# Editing a minibinder against an HPr family protein

The target, an HPr family phosphocarrier protein: MKKVEIGFWGVESILEFVSIAGACKEKMNLACGDSMVNAKSLLSVLSLSAAGGLELIIHDDSCDSLLRLLELYVEHGRLLGNKHITV

The starting binder, 76 residues long: SEDLLKRLAREFAAELKAEAPSASRETVISAARRFVRLLAESGNFELLREVAEKIENPEIREAFTKFIREERKKAQ

Predicted complex (target, then binder):
């Protein structure tokens, strides 16, 4: 299980995140405080998208393809709070 | 961009029709509020009206319409 801090800066980041998450086989949750939702659901992502301190929880240690997709947005910094992804 | 907003609107409307099985009523209403705010910030009230017409659930459609009115007041 891996936790990564993320943030959304607008429509583009929300759409791209849901597209990436939906293409992955790994189970993923988006957490904010005590709230936890399915990271693959557009409605769930929208409901939390304005919050700070969001964590992406990935329920697999072998998610290399997902991690590479997320690194494409590293230049924006806001989508990935932490690039170091646990094994 | 206007293409991204149209894509978001299309996907939002599709998720509502599918009654997203993992989403609660509370989550749907919160998502609707956020969606309305995102489009209203870009001045896309016509697109918001188009989406509202596609909402089948009357309770959700009423909340959505209320959120649109609230954002119109803020824009003035």
């Amino acid at each position: 299980m891996k936790k990564v801090e993320i943030g959304f800066w607008g429509v583009e980041s929300i759409l791209e995140f849901v597209s990436i998450a939906g293409a992955c086989k790994e189970k993923m949750n988006l957490a904010c405080g005590d709230s936890m939702v399915n990271a693959k659901s557009l409605l769930s992502v929208l409901s939390l998208s304005a919050a700070g301190g969001l964590e992406l929880i990935i329920h697999d240690d072998s998610c290399d393809s997902l991690l590479r997709l997320l690194e494409l947005y590293v230049e924006h910094g806001r989508l990935l709070g932490n690039k170091h992804i646990t094994v | 961009s206007e293409d991204l907003l149209k894509r978001l609107a299309r996907e939002f409307a599709a998720e509502l029709k599918a009654e997203a099985p993992s989403a609660s009523r509370e989550t749907v209403i919160s998502a609707a509020r956020r969606f309305v705010r995102l489009l209203a910030e870009s001045g896309n009230f016509e697109l918001l009206r188009e989406v509202a017409e596609k909402i089948e659930n009357p309770e959700i459609r009423e909340a959505f319409t209320k959120f649109i009115r609230e954002e119109r007041k803020k824009a003035q």

The site is largely helical, with hydrophobic target residues V11, L15, L42, L43 and L46 beside polar S41, S47 and S49. The binder faces it with its first two helices. All structures and outcomes here are computed, with no experimental check.

Each trial edits the reference, the best design so far, which is initially the starting binder.

## Trial 1

E11F and F12M are predicted to impair binding greatly. In helix 1, binder F12 rests against target L43 and L46, while binder E11 only grazes target L15 and L42. The variant cannot be placed reliably, perhaps because flexible methionine supports those leucines less well than a ring.

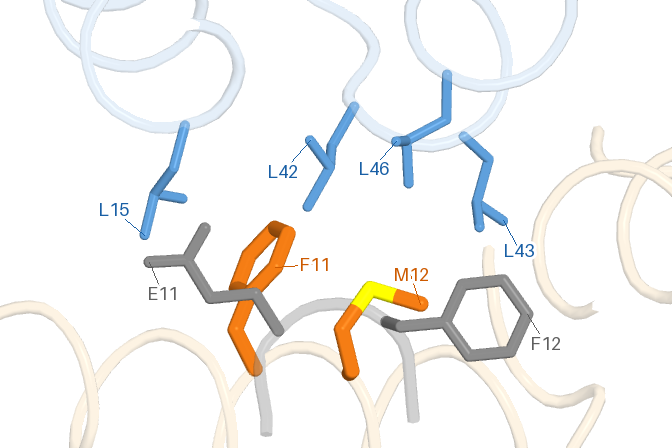
F12M and E11F near target L15, L42, L43 and L46, with old side chains gray, new ones orange and target residues blue. Throughout, dashed lines are the polar contacts of just the one model drawn; the text goes by what most predictions agree on, which may be fewer bonds.

## Trial 2

With L5V and F12R, predicted affinity decreases sharply, and no dependable pose emerges. Valine shortens the side chain that meets target V11, and arginine brings charge to a position facing target L43 and L46. Either could contribute.

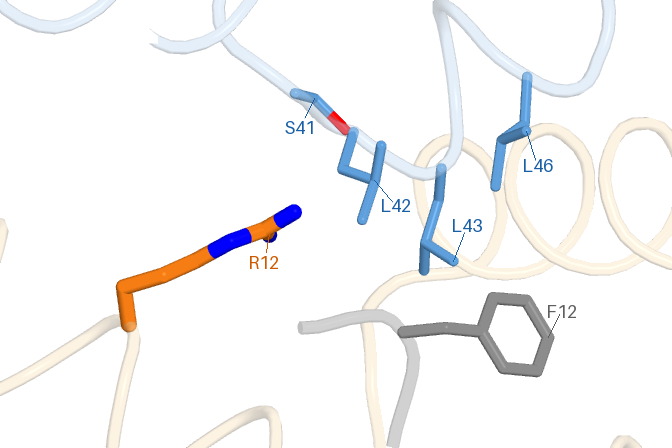
F12R laid onto the reference pose, near target L42, L43 and L46.

## Trial 3

F12M, L16R, A31M and F35L together underperform badly in silico. Binder F12, L16 and A31 all contact target L43 in the reference, and F35 skims target L46. Changing shape and charge around these leucines may explain why the pose becomes uncertain.

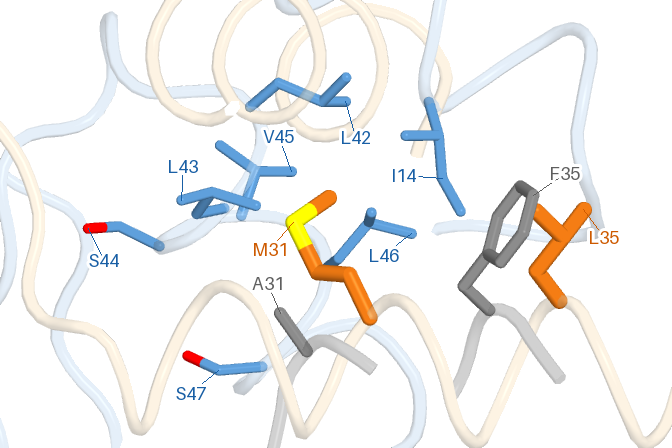
A31M and F35L laid onto the reference pose, near target L43, L46 and S47.

## Trial 4

The variant with L16N and T27N is predicted to bind far worse. Binder L16 lies against target L43, while T27, in helix 2, merely brushes that area. No clear pose remains, plausibly because polar asparagine is a poor partner for leucine.

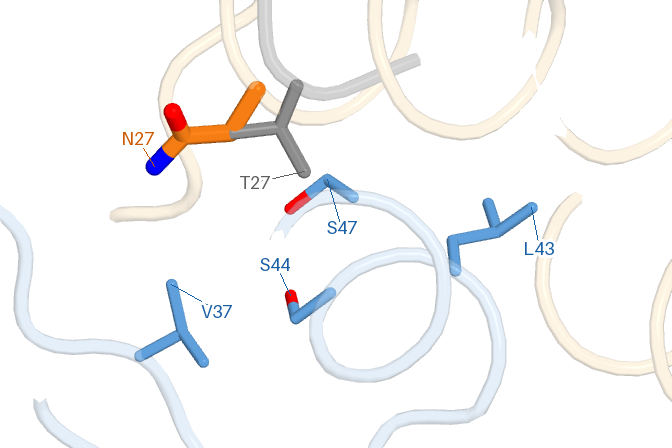
T27N near target V37, L43, S44 and S47.

## Trial 5

L4A with V28Y is predicted to be very harmful. Binder A4 still touches target E12, and Y28 presses against target L43, which valine scarcely reached. However, binder L16 loses target L43 and binder E15 loses target L42, suggesting that the bulky ring displaces useful contacts.

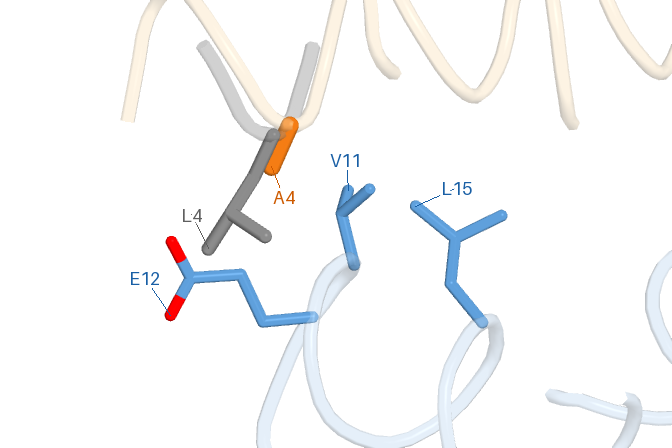
L4A near target V11, E12 and L15.

## Trial 6

L4A, R34N, F45W and K73R leave predicted affinity about unchanged. In helix 2, binder R34 touches target L46 and A50 and hydrogen-bonds to target S49; the shorter N34 bonds instead to the backbone of target L46 and S47. Binder positions 45 and 73 make no lasting contact. Since L4A is tolerated here, V28Y becomes the likelier cause of the previous loss.

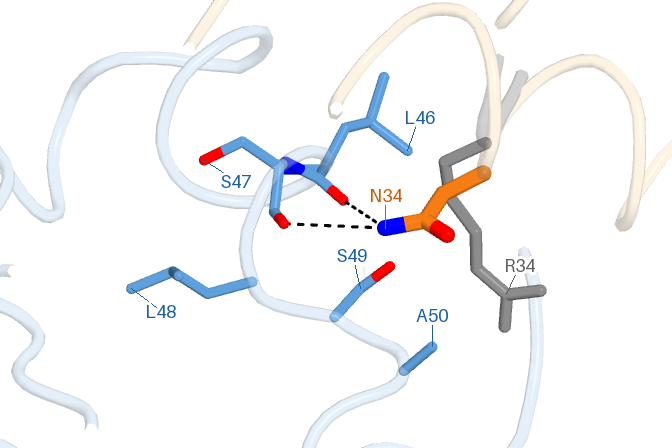
R34N near target L46, S47, S49 and A50.

## Trial 7

Predicted affinity falls steeply with E15L and A31I, leaving no trustworthy pose. Binder E15 lies along target L42 and L43, and A31 sits against target L43 and S47. Both edits add hydrophobicity, but branched isoleucine may not fit where alanine does.

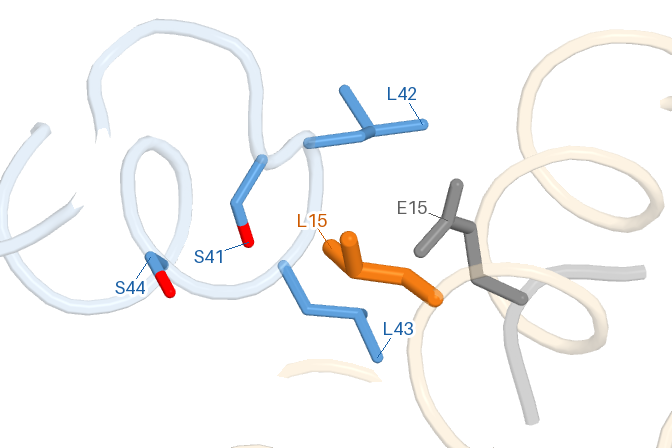
E15L near target S41, L42 and L43.

## Trial 8

R7Y, E15Q, S22Y and R34K are predicted to impair binding. Binder Y7 gives up arginine's contact with target L15, and Q15 keeps target L42 but loses L43. Binder K34 bonds to the backbone of target S49 but no longer rests on target L46 or A50, and binder Y22 stays uninvolved. Thinner hydrophobic contact probably outweighs the new bonds.

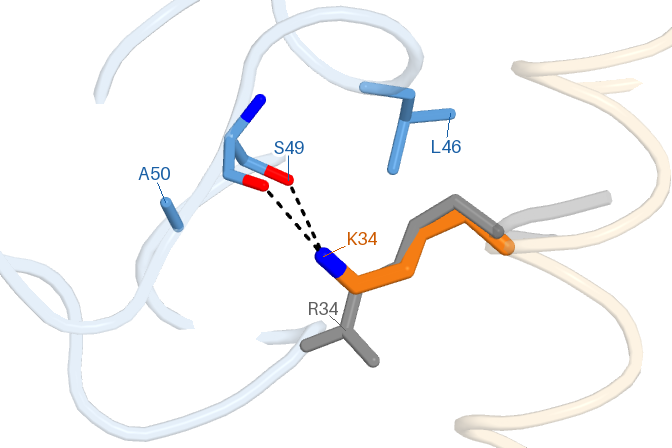
R34K near target L46, S49 and A50.

## Trial 9

With L4M, F12Y, A23V and A31I, the design is predicted to bind much worse and has no credible pose. Tyrosine adds a hydroxyl at the position facing target L43 and L46, and isoleucine again enlarges binder position 31. Both are suspects, though neither is tested alone.

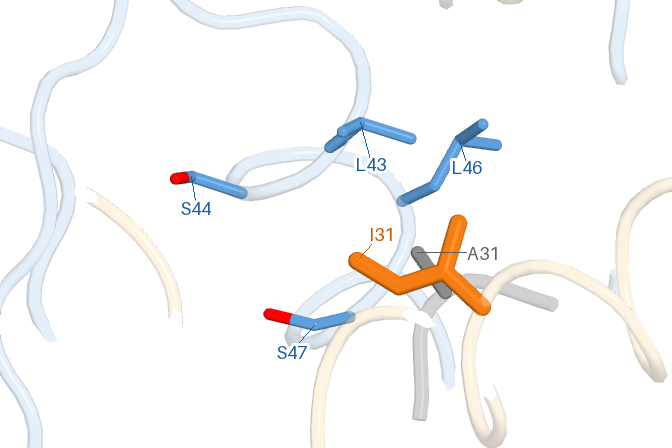
A31I near target L43, L46 and S47.

## Trial 10

E15R and L16N cause a large decrease in predicted affinity. The original binder residues meet target L42 and L43, but neither replacement holds a contact. The pose shifts, and binder R34 loses target A50. This stretch of helix 1 appears to help seat the binder.

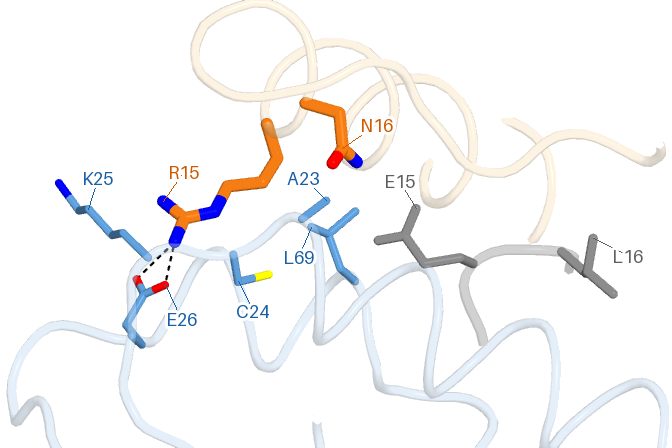
E15R and L16N, with the old binder laid onto the new pose, near target A23, C24, K25, E26 and L69.

## Trial 11

K6R and A23I are predicted to improve binding. Binder I23, in the loop after helix 1, reaches target L43, where alanine had no stable contact. Binder R6, like the lysine before it, stays out of the interface. Elsewhere, binder R7 gains a salt bridge to target E16, and binder S30 bonds to the backbone of target S47.

Extra hydrophobic cover for target L43 is a plausible cause, though the edits are not separated. Both carry forward into the new reference.

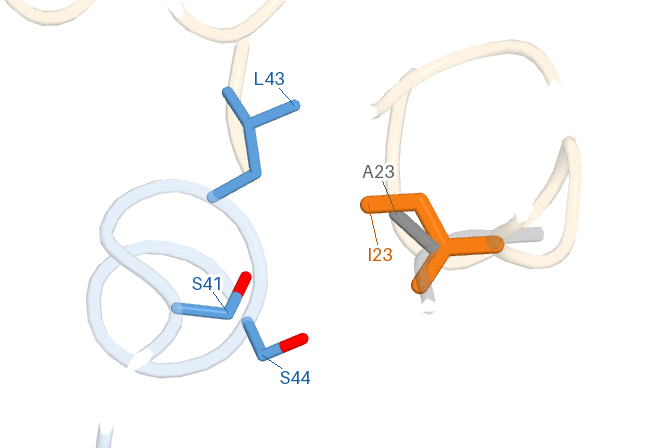
A23I near target S41, L43 and S44.

## Trial 12

L4F, E19L, I23V and L38M strongly underperform in silico. Binder F4 and M38 extend their reach to target L15 and I14, respectively. But binder L19 cannot keep glutamate's hydrogen bond to target S41, the shorter V23 loses target L43, and the salt bridge to target E16 disappears. These losses seem to dominate, even though binder E15 now bonds to target S41.

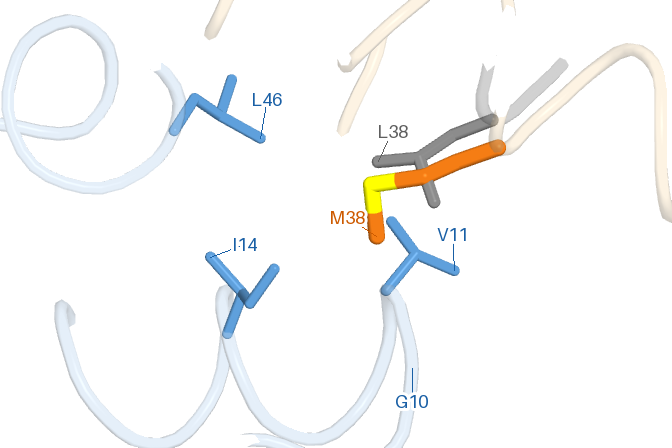
L38M near target V11, I14 and L46.

## Trial 13

Predicted affinity increases with S22E, T27I, V28I and R34N. Binder I27 makes a hydrophobic contact with target V37 that threonine lacked, while E22 and I28 lightly touch target N38 and L43, respectively. Binder N34 again trades arginine's contacts for bonds to the backbone of target L46 and S47. Binder E15 takes over from E19 in bonding to target S41, and also bonds to the backbone of target L43.

R34N was part of a neutral set earlier, so the gain may owe more to I27 or the repositioned E15. All four edits enter the reference.

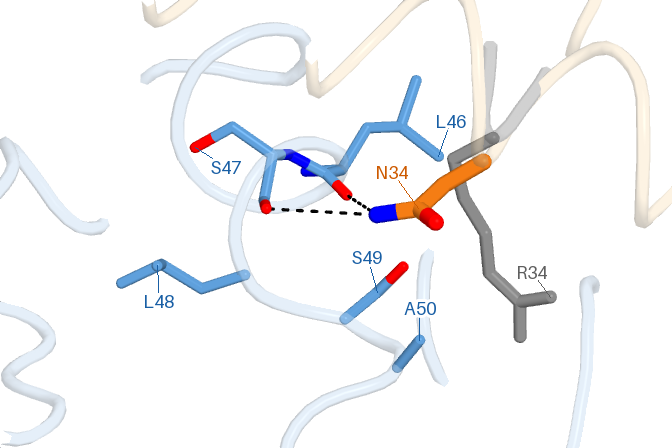
R34N near target L46, S47, S49 and A50.

## Trial 14

A13L and E46R are predicted to be harmless but bring no gain, so the reference stays. These binder positions, in helices 1 and 3, do not engage the target before or after, which probably explains their tolerance.

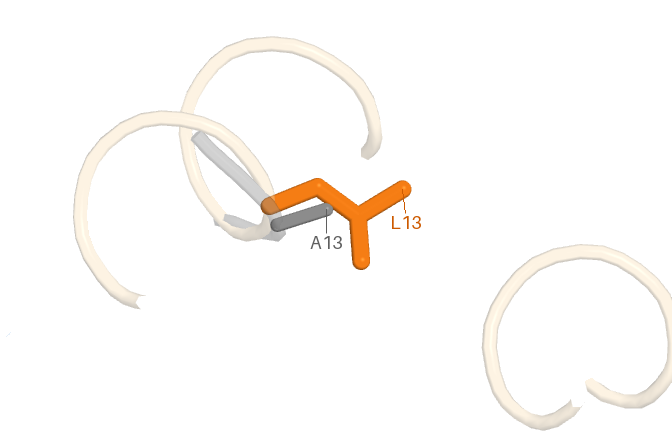
A13L, with no target residue close enough to be drawn.

## Trial 15

L5N with E11L performs about as well as the reference in silico, and is not kept. Binder N5 weakens the contact with target V11, and L11 only skims target L15 and L42, as glutamate did. Binder E15 loses its bonds to target S41 and the L42 backbone; the contacts do not explain why this costs so little.

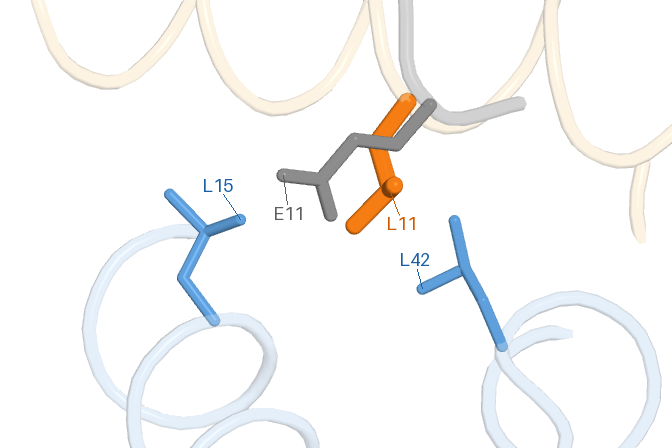
E11L near target L15 and L42.

## Trial 16

L4H, E11Q, E15H and F35I are predicted to bind worse than the reference. Binder positions 4, 11 and 35 keep similar contacts. Binder H15, however, retains only contact with target L42, losing glutamate's hydrogen bonds, and binder I27 leaves target V37. Binder E19 steps in at target S41 and L43, apparently without making up the difference.

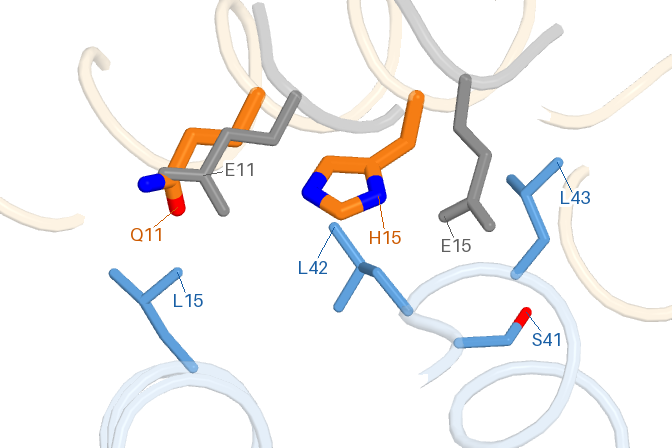
E15H and E11Q near target L15, S41, L42 and L43.

## Trial 17

E11I, F12W, I27L and A31V are predicted to be severely harmful, and the pose is unresolved. The edits reshape the binder's contact with target V37 and enlarge both of its residues 12 and 31, which face target L43 and L46. Crowding is a reasonable guess.

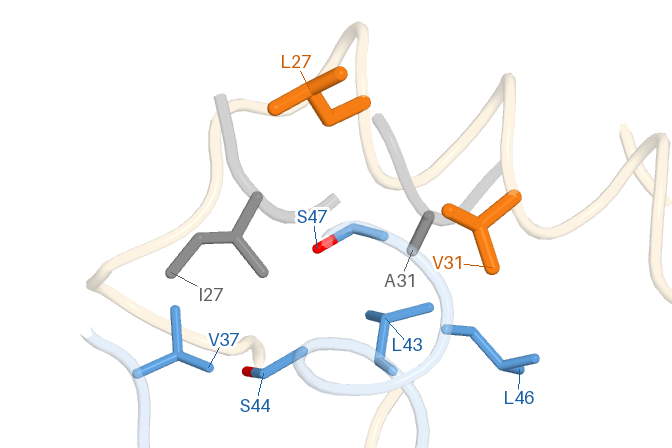
A31V and I27L near target V37, L43, L46 and S47.

## What the predictions favor

The best design comes from trial 13 and carries K6R, S22E, A23I, T27I, V28I and R34N. It is predicted to bind better than the start, with a confidently modelled interface.

Its sequence: SEDLLRRLAREFAAELKAEAPEISREIIISAARNFVRLLAESGNFELLREVAEKIENPEIREAFTKFIREERKKAQ

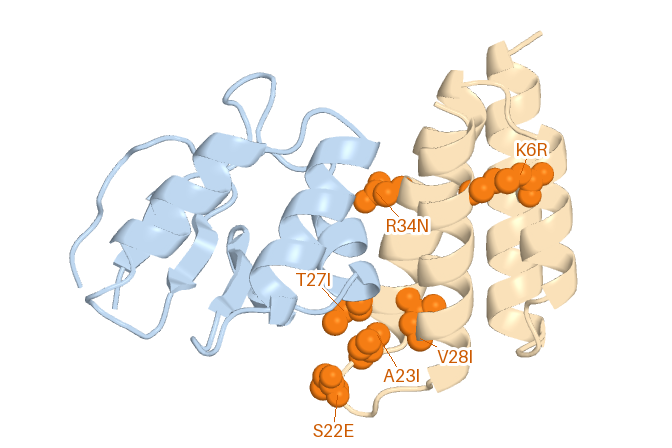
The final complex, with the target pale blue, the binder pale orange and side chains that differ from the start as orange spheres.

The predictions favor a close hydrophobic fit around target L43 and L46, built from phenylalanine at binder position 12, leucine at 16 and a small alanine at 31. Binder L8 covers target V11, L15 and L42, with binder L5 and L38 also meeting target V11. Isoleucines at binder positions 23 and 27 extend this surface to target L43 and V37.

At the edges, they favor hydrogen-bonding side chains: binder E15 for target S41 and the L42 and L43 backbone, binder S30 for the target S47 backbone, and binder N34 for the target L46 and S47 backbone, though arginine also serves at 34.

Avoid replacing binder F12 or E15, putting polar residues at 16, enlarging 31 or placing a bulky ring at 28. Each accompanies lower predicted affinity, though always alongside other edits, so individual blame remains an inference.